Nanobody mutations against a Bacteroidales Arm DNA-binding domain

A tryptophan in a loop, just ahead of a strand reading Lys-Met-Lys-Tyr, is the most distinctive residue of this site. The target is an Arm DNA-binding domain-containing protein from Bacteroidales, possibly just one domain of it, and the binder is a 114-residue nanobody. All structures were computed, and every effect on binding reflects how a prediction rated the interface, with nothing measured.

Target sequence: MSTTVNVVCYKSKVLKNNESPLMIRVCKDWKMKYQSLGISILPKYWDFKANKPTSKCPNKEYTERLIAEKVKVYTDKVIGFKSQEKNLQQLL

Starting nanobody: DVQLQESGGGLVQAGGSLRLSCAASGSTDGIFDMGWWRQAPGKEREFVARIDFNDFQLLADSVKGRFTISIDSAENTLALQMNRLKPEDTAVYYCFADDGNEYWGQGTQVTVSS

Numbering is sequential along each chain and follows no antibody scheme. Mutations are always in the binder, and each variant was made from, and compared with, the best design so far.

1. F56Q replaced a CDR2 phenylalanine with a polar amide. The starting design had no reliable pose, so Phe56 had no known partners. Predicted affinity decreased. The variant was no more clearly placed on the target, leaving no contacts to explain the result.

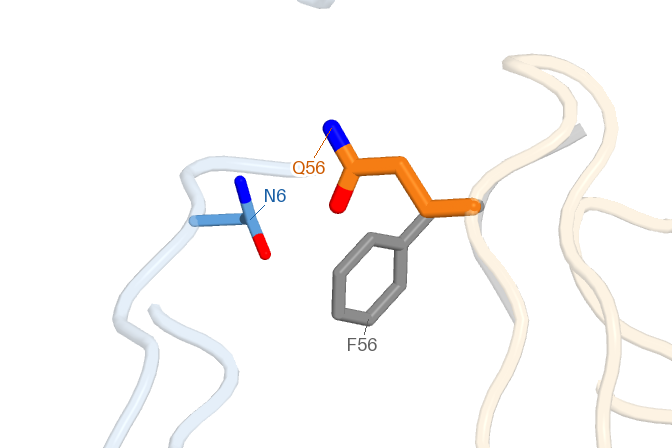
F56Q near target Asn6, with the old binder laid onto the new pose; in close-ups the old side chain is gray, the new one orange and target residues blue. Only one of the repeated predictions is pictured each time, with dashes for its possible hydrogen bonds; the discussion ignores those that don't recur across predictions.

2. D52G removed an acidic CDR2 side chain whose contacts were likewise unknown. This variant came out behind in the prediction. Its position was also uncertain, so the cause is unclear, and the starting design stayed in place.

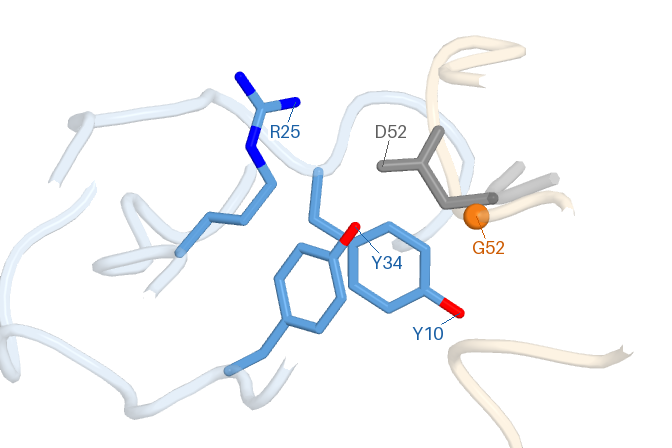
D52G with target Tyr10, Arg25 and Tyr34.

3. F32Y/R50L added a hydroxyl in CDR1 and exchanged a CDR2 arginine for leucine; neither old residue had dependable contacts. The pair was predicted to strengthen binding and was carried forward. A credible pose emerged, with binder Tyr32 against target Tyr10, Met23 and Tyr34, and binder Leu50 against target Met32. Shedding a positive charge may suit this lysine-rich surface, but neither mutation was tested alone, so the credit cannot be divided.

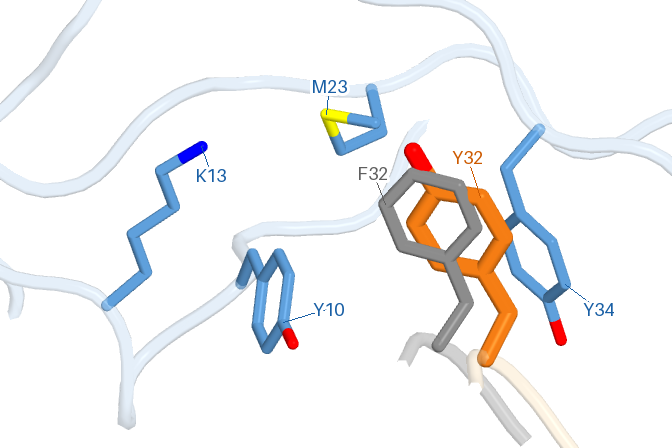
F32Y with target Tyr10, Lys13, Met23 and Tyr34.

4. F53L put leucine in place of a CDR2 ring that rested on target Val8, Tyr10 and Tyr34. Predicted affinity fell sharply, and the model could no longer place the binder with confidence. Leucine is hydrophobic too, so the likely loss was the broad, flat face that phenylalanine offers to tyrosines.

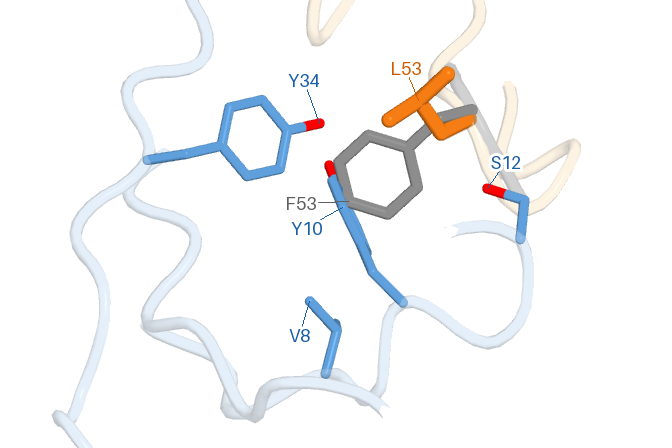
F53L with target Val8, Tyr10, Ser12 and Tyr34.

5. Y32E substituted glutamate for the CDR1 tyrosine lying against target Tyr10, Met23 and Tyr34. The variant was far inferior by the score and had no trustworthy pose. A carboxylate is costly to strip of water, and it probably could not stand in for a ring on this largely nonpolar patch.

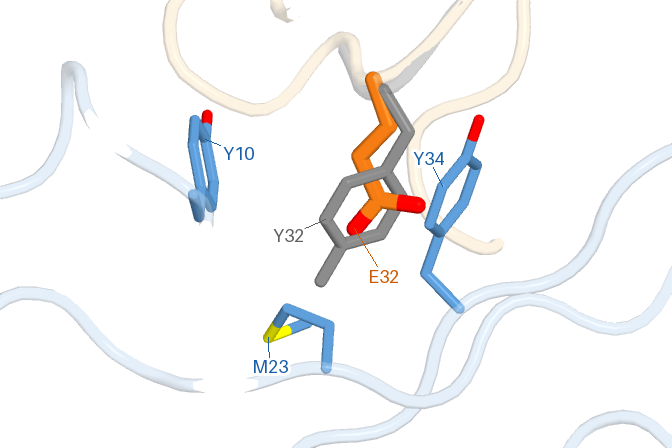
Y32E, laid onto the earlier design's pose, with target Tyr10, Met23 and Tyr34.

6. D33N neutralized a CDR1 aspartate that only grazed target Met32 and Tyr34. Predicted affinity increased greatly, and this became the best design so far. Binder Asn33 packed against target Met32 and hydrogen-bonded to its backbone. Binder Leu50 also reached target Lys31, Phe56 reached Cys27 and Leu58 reached Met1, while binder Phe53 left target Val8 and Tyr34. An amide can donate a hydrogen bond to a strand's backbone carbonyl, which a charged aspartate cannot, and this plausibly settled the surrounding interface.

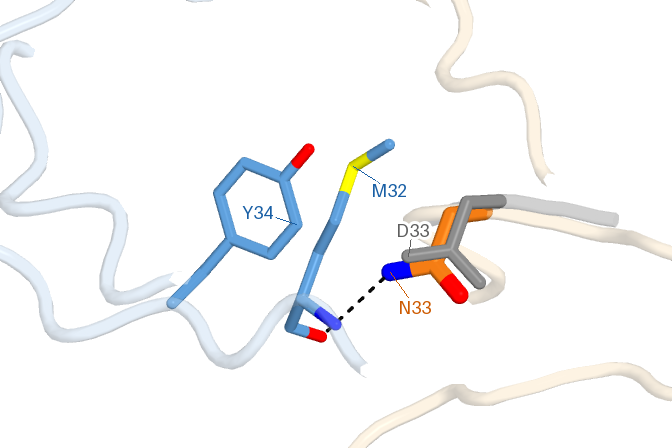
D33N with target Met32 and Tyr34.

7. L50V/D98E shortened the CDR2 leucine touching target Lys31 and Met32, and lengthened the CDR3 aspartate that lay against target Lys33 in a salt bridge. Together they were expected to hurt binding badly and were dropped. Binder Glu98 kept the salt bridge, but Val50 reached only target Met32. Binder Phe96 lost target Lys31, and binder Leu58 lost target Met1. Thinner packing may have contributed, although this variant could not show which mutation was responsible.

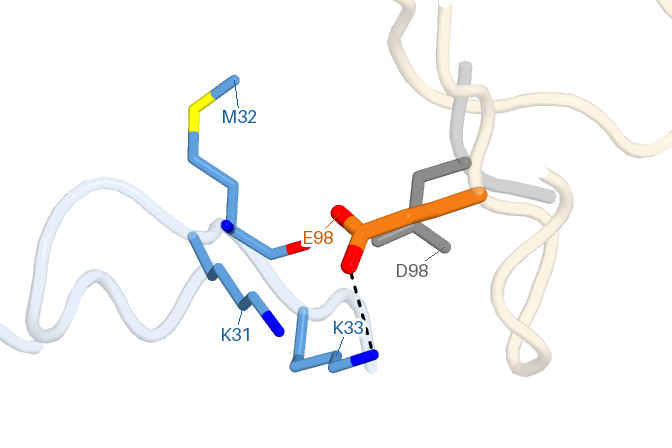
D98E with target Lys31, Met32 and Lys33.

8. L59Y/D98E placed tyrosine at a CDR2 position where leucine just brushed target Trp30, and again lengthened the aspartate paired with target Lys33. The combination came out far behind in the prediction, with no reliable pose. Suspicion fell on D98E, which it shared with the previous variant, but the tyrosine's own effect remained unknown.

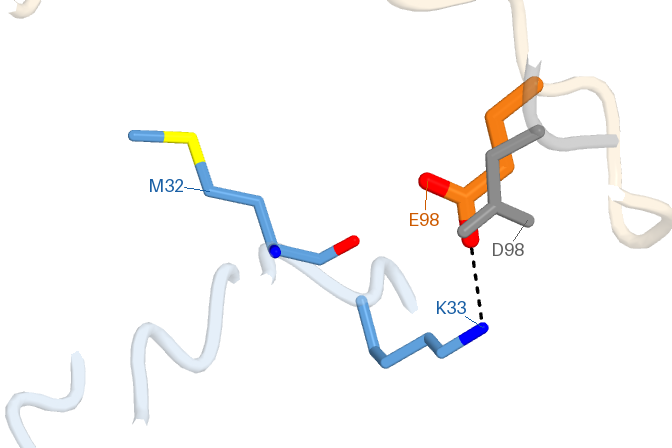
D98E with target Met32 and Lys33.

9. N33G deleted the side chain that packed against target Met32 and bonded to its backbone. It was predicted to weaken binding severely. Gly33 made only marginal contact with that methionine, and the contacts gained with D33N at binder Leu50, Phe56 and Leu58 disappeared. A new salt bridge from binder Asp55 to target Lys11, and packing of binder Leu58 on target Trp30, did not compensate. Glycine is also uncharged, so the asparagine's value apparently went beyond removing a charge.

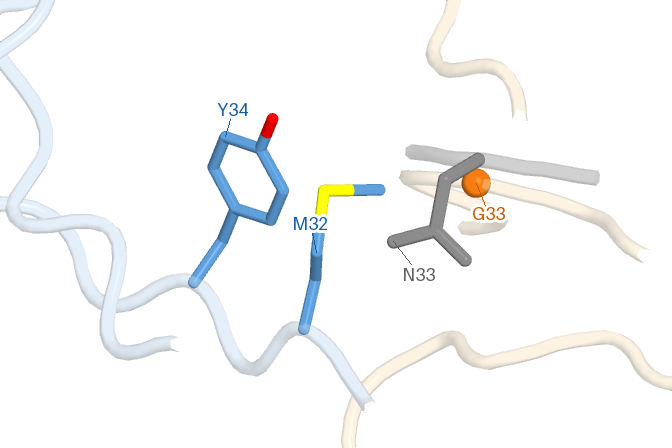
N33G with target Met32 and Tyr34.

10. D98E, on its own, added a methylene to the aspartate salt-bridged to target Lys33. Predicted affinity decreased steeply, and the pose became uncertain. Since the charge was unchanged, the position seems to require aspartate's shorter reach. This mutation could account for both earlier paired results, leaving L50V and L59Y unjudged.

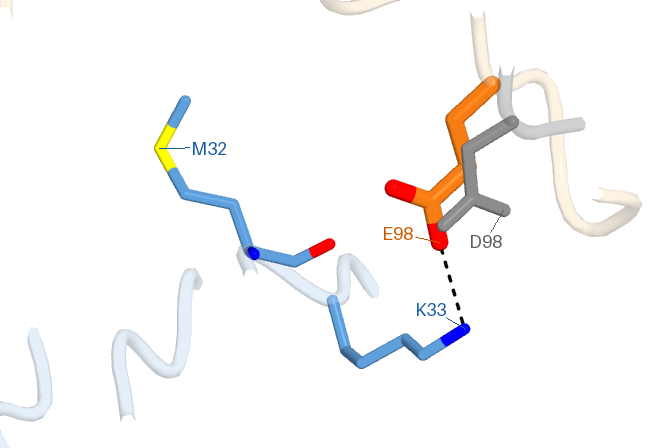
D98E with target Met32 and Lys33.

11. E102Q took the charge off a CDR3 glutamate that lay along target Lys31 and formed salt bridges with both Lys31 and Lys33. The variant was much inferior by the score, and no convincing pose remained. Glutamine is almost the same size and shape, which points to the negative charge as what mattered between these lysines.

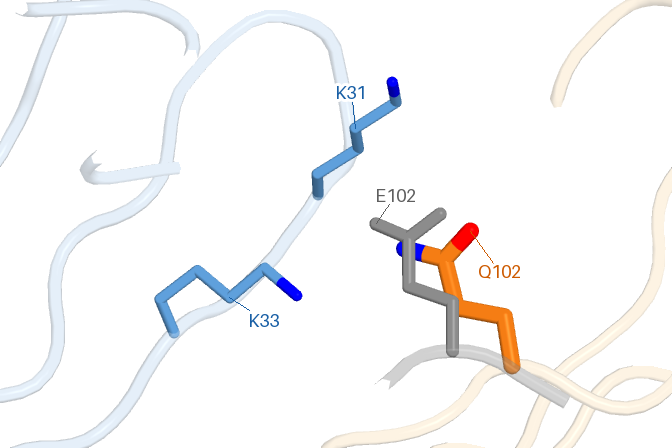
E102Q with target Lys31 and Lys33.

12. I31L moved the branch point of a CDR1 side chain that scarcely met target Tyr10. Predicted affinity was essentially unchanged, and Ile31 was retained. The leucine was just as peripheral, which probably explains the indifference. A salt bridge between binder Asp52 and target Arg25 vanished at no evident cost.

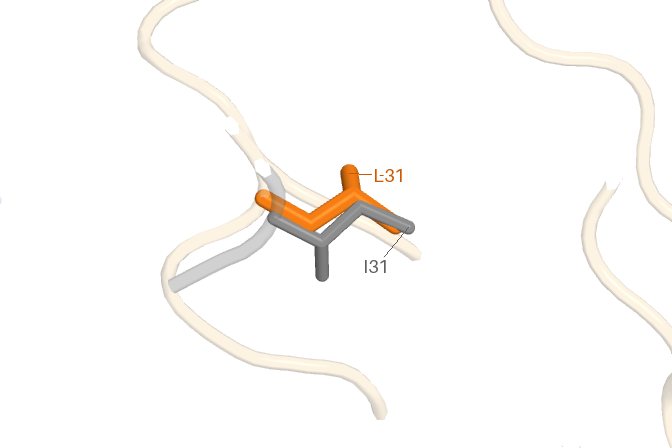
I31L, with no target residue close enough to be drawn.

13. L58G removed a CDR2 side chain that packed against target Met1 and Met32. The mutation was expected to hurt binding. Gly58 only skimmed target Trp30, and the interface shifted: binder Leu50 traded target Lys31 for Trp30, and binder Phe53 regained target Val8 and Tyr34. Meanwhile, binder Asn33 lost its packing on target Met32, and binder Phe56 lost target Cys27. The leucine likely helped seat CDR2 by covering the methionines.

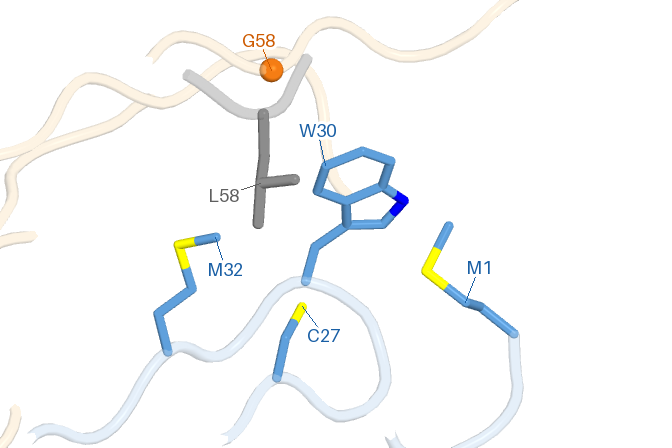
L58G with target Met1, Cys27, Trp30 and Met32.

14. I31P introduced a rigid proline where isoleucine lightly touched target Tyr10. The variant came out level in the prediction and was not adopted. Pro31 took over the patch of target Tyr10, Met23 and Tyr34 from binder Tyr32. Binder Gly30 gained a backbone hydrogen bond to target Tyr10, while binder Phe53 picked up target Tyr34 and binder Leu58 picked up target Trp30. The loop seems to have swapped one way of covering the patch for a comparable one.

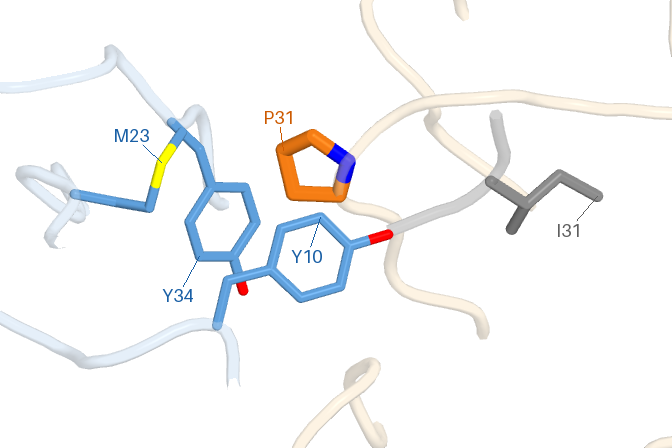
I31P, with the old binder laid onto the new pose, beside target Tyr10, Met23 and Tyr34.

15. I31Y put a large aromatic ring in place of the same isoleucine at the fringe of target Tyr10. Predicted affinity decreased. Tyr31 made no closer contact, and although binder Phe53 regained target Val8 and Tyr34, packing was lost from binder Asn33 to target Met32, Leu50 to Lys31 and Phe56 to Cys27. The extra bulk may have disturbed the loop indirectly, where the smaller leucine and proline were tolerated.

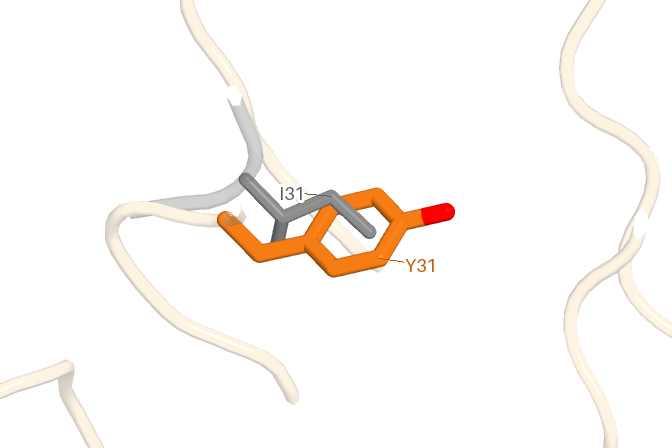
I31Y, with no target residue near enough to be shown.

16. N54D gave a negative charge to a CDR2 asparagine that touched target Tyr10 and hydrogen-bonded to the backbone of Cys9 and Lys11. It was predicted to strengthen binding and became the best design so far. Asp54 packed against target Tyr10 and Lys11, bonding to the backbone of Lys11 and Ser12 and to the Ser12 side chain. Binder Asp29 and Ile31 gained backbone hydrogen bonds to target Lys13. Binder Asp52 moved against target Tyr10 and gave up its salt bridge to Arg25. A carboxylate probably suits this lysine-bearing loop because it can accept bonds from both backbone NH groups and a serine hydroxyl.

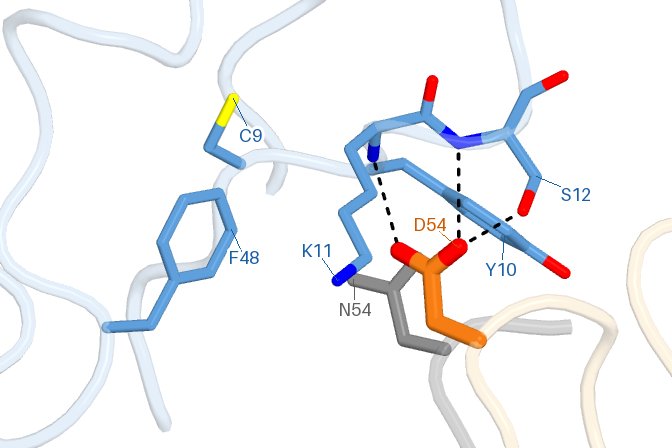
N54D with target Cys9, Tyr10, Lys11, Ser12 and Phe48.

17. E102R reversed the charge of the glutamate bridging target Lys31 and Lys33. It was predicted to weaken binding greatly, and the binder had no dependable placement. Arginine would be expected to repel the lysines, though the glutamine result suggests that losing the acid was damaging enough.

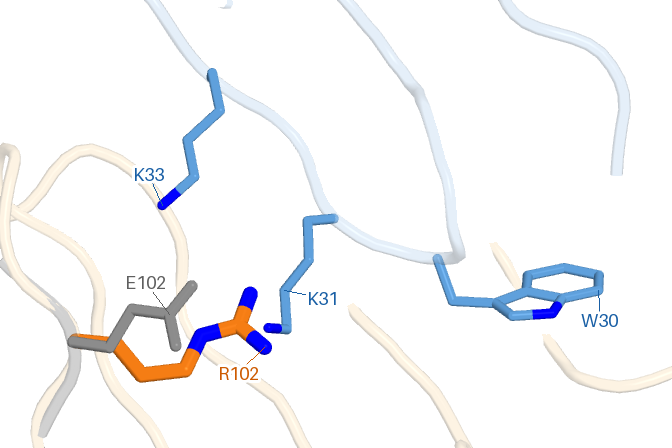
E102R, laid onto the earlier design's pose, with target Trp30, Lys31 and Lys33.

18. N33T substituted threonine for the asparagine that packed on target Met32 and bonded to its backbone. The variant was far inferior by the score and lacked a credible pose. Threonine can donate a hydrogen bond, but its short, branched side chain probably could not reach the backbone as the amide did.

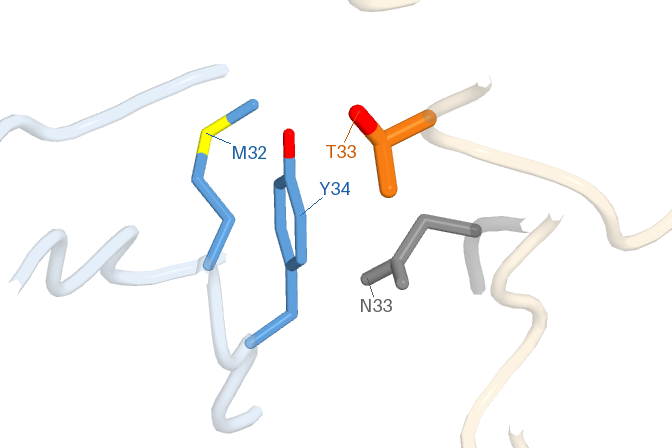
N33T with target Met32 and Tyr34.

The best design overall came from variant 16 and carried F32Y/D33N/R50L/N54D. It came out far ahead of the start in the prediction, with a confidently modelled interface.

Final nanobody: DVQLQESGGGLVQAGGSLRLSCAASGSTDGIYNMGWWRQAPGKEREFVALIDFDDFQLLADSVKGRFTISIDSAENTLALQMNRLKPEDTAVYYCFADDGNEYWGQGTQVTVSS

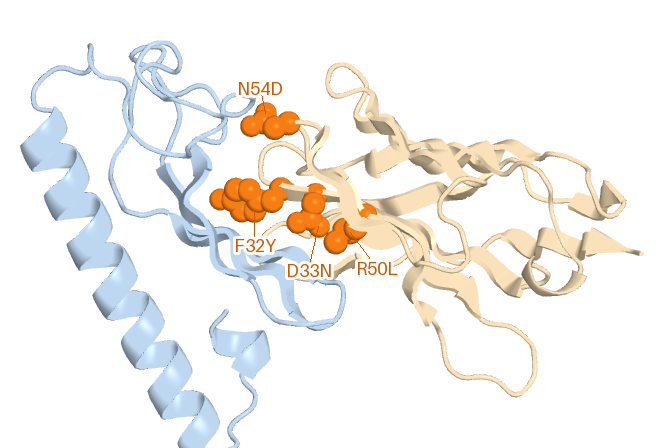
The final complex, with the target pale blue, the binder pale orange and side chains that differ from the start as orange spheres.

The predictions favored a binder that met the target's Lys31-Met32-Lys33 strand with closely matched polar groups. Binder position 33 needed asparagine to bond with the Met32 backbone, and aspartate, glycine and threonine all fell well short. The flanking lysines called for binder Asp98 and Glu102. Nonpolar side chains surrounded these contacts: binder Leu50, Phe56 and Leu58 covered target Met32, Phe96 lay against target Lys31, and framework Trp37 and Phe47 met target Trp30, although the last three binder positions were never varied.

Around target Tyr10, the predictions favored aromatic rings at binder positions 32 and 53, with aspartate at 54 for the Lys11-Ser12 loop. Binder position 31 accepted leucine or proline without gain, though both were tried before its backbone engaged target Lys13. By the same predictions, the changes to avoid were a charge at 32, leucine at 53, a longer acid at 98, a neutral or positive residue at 102, glycine at 58 and a bulky ring at 31.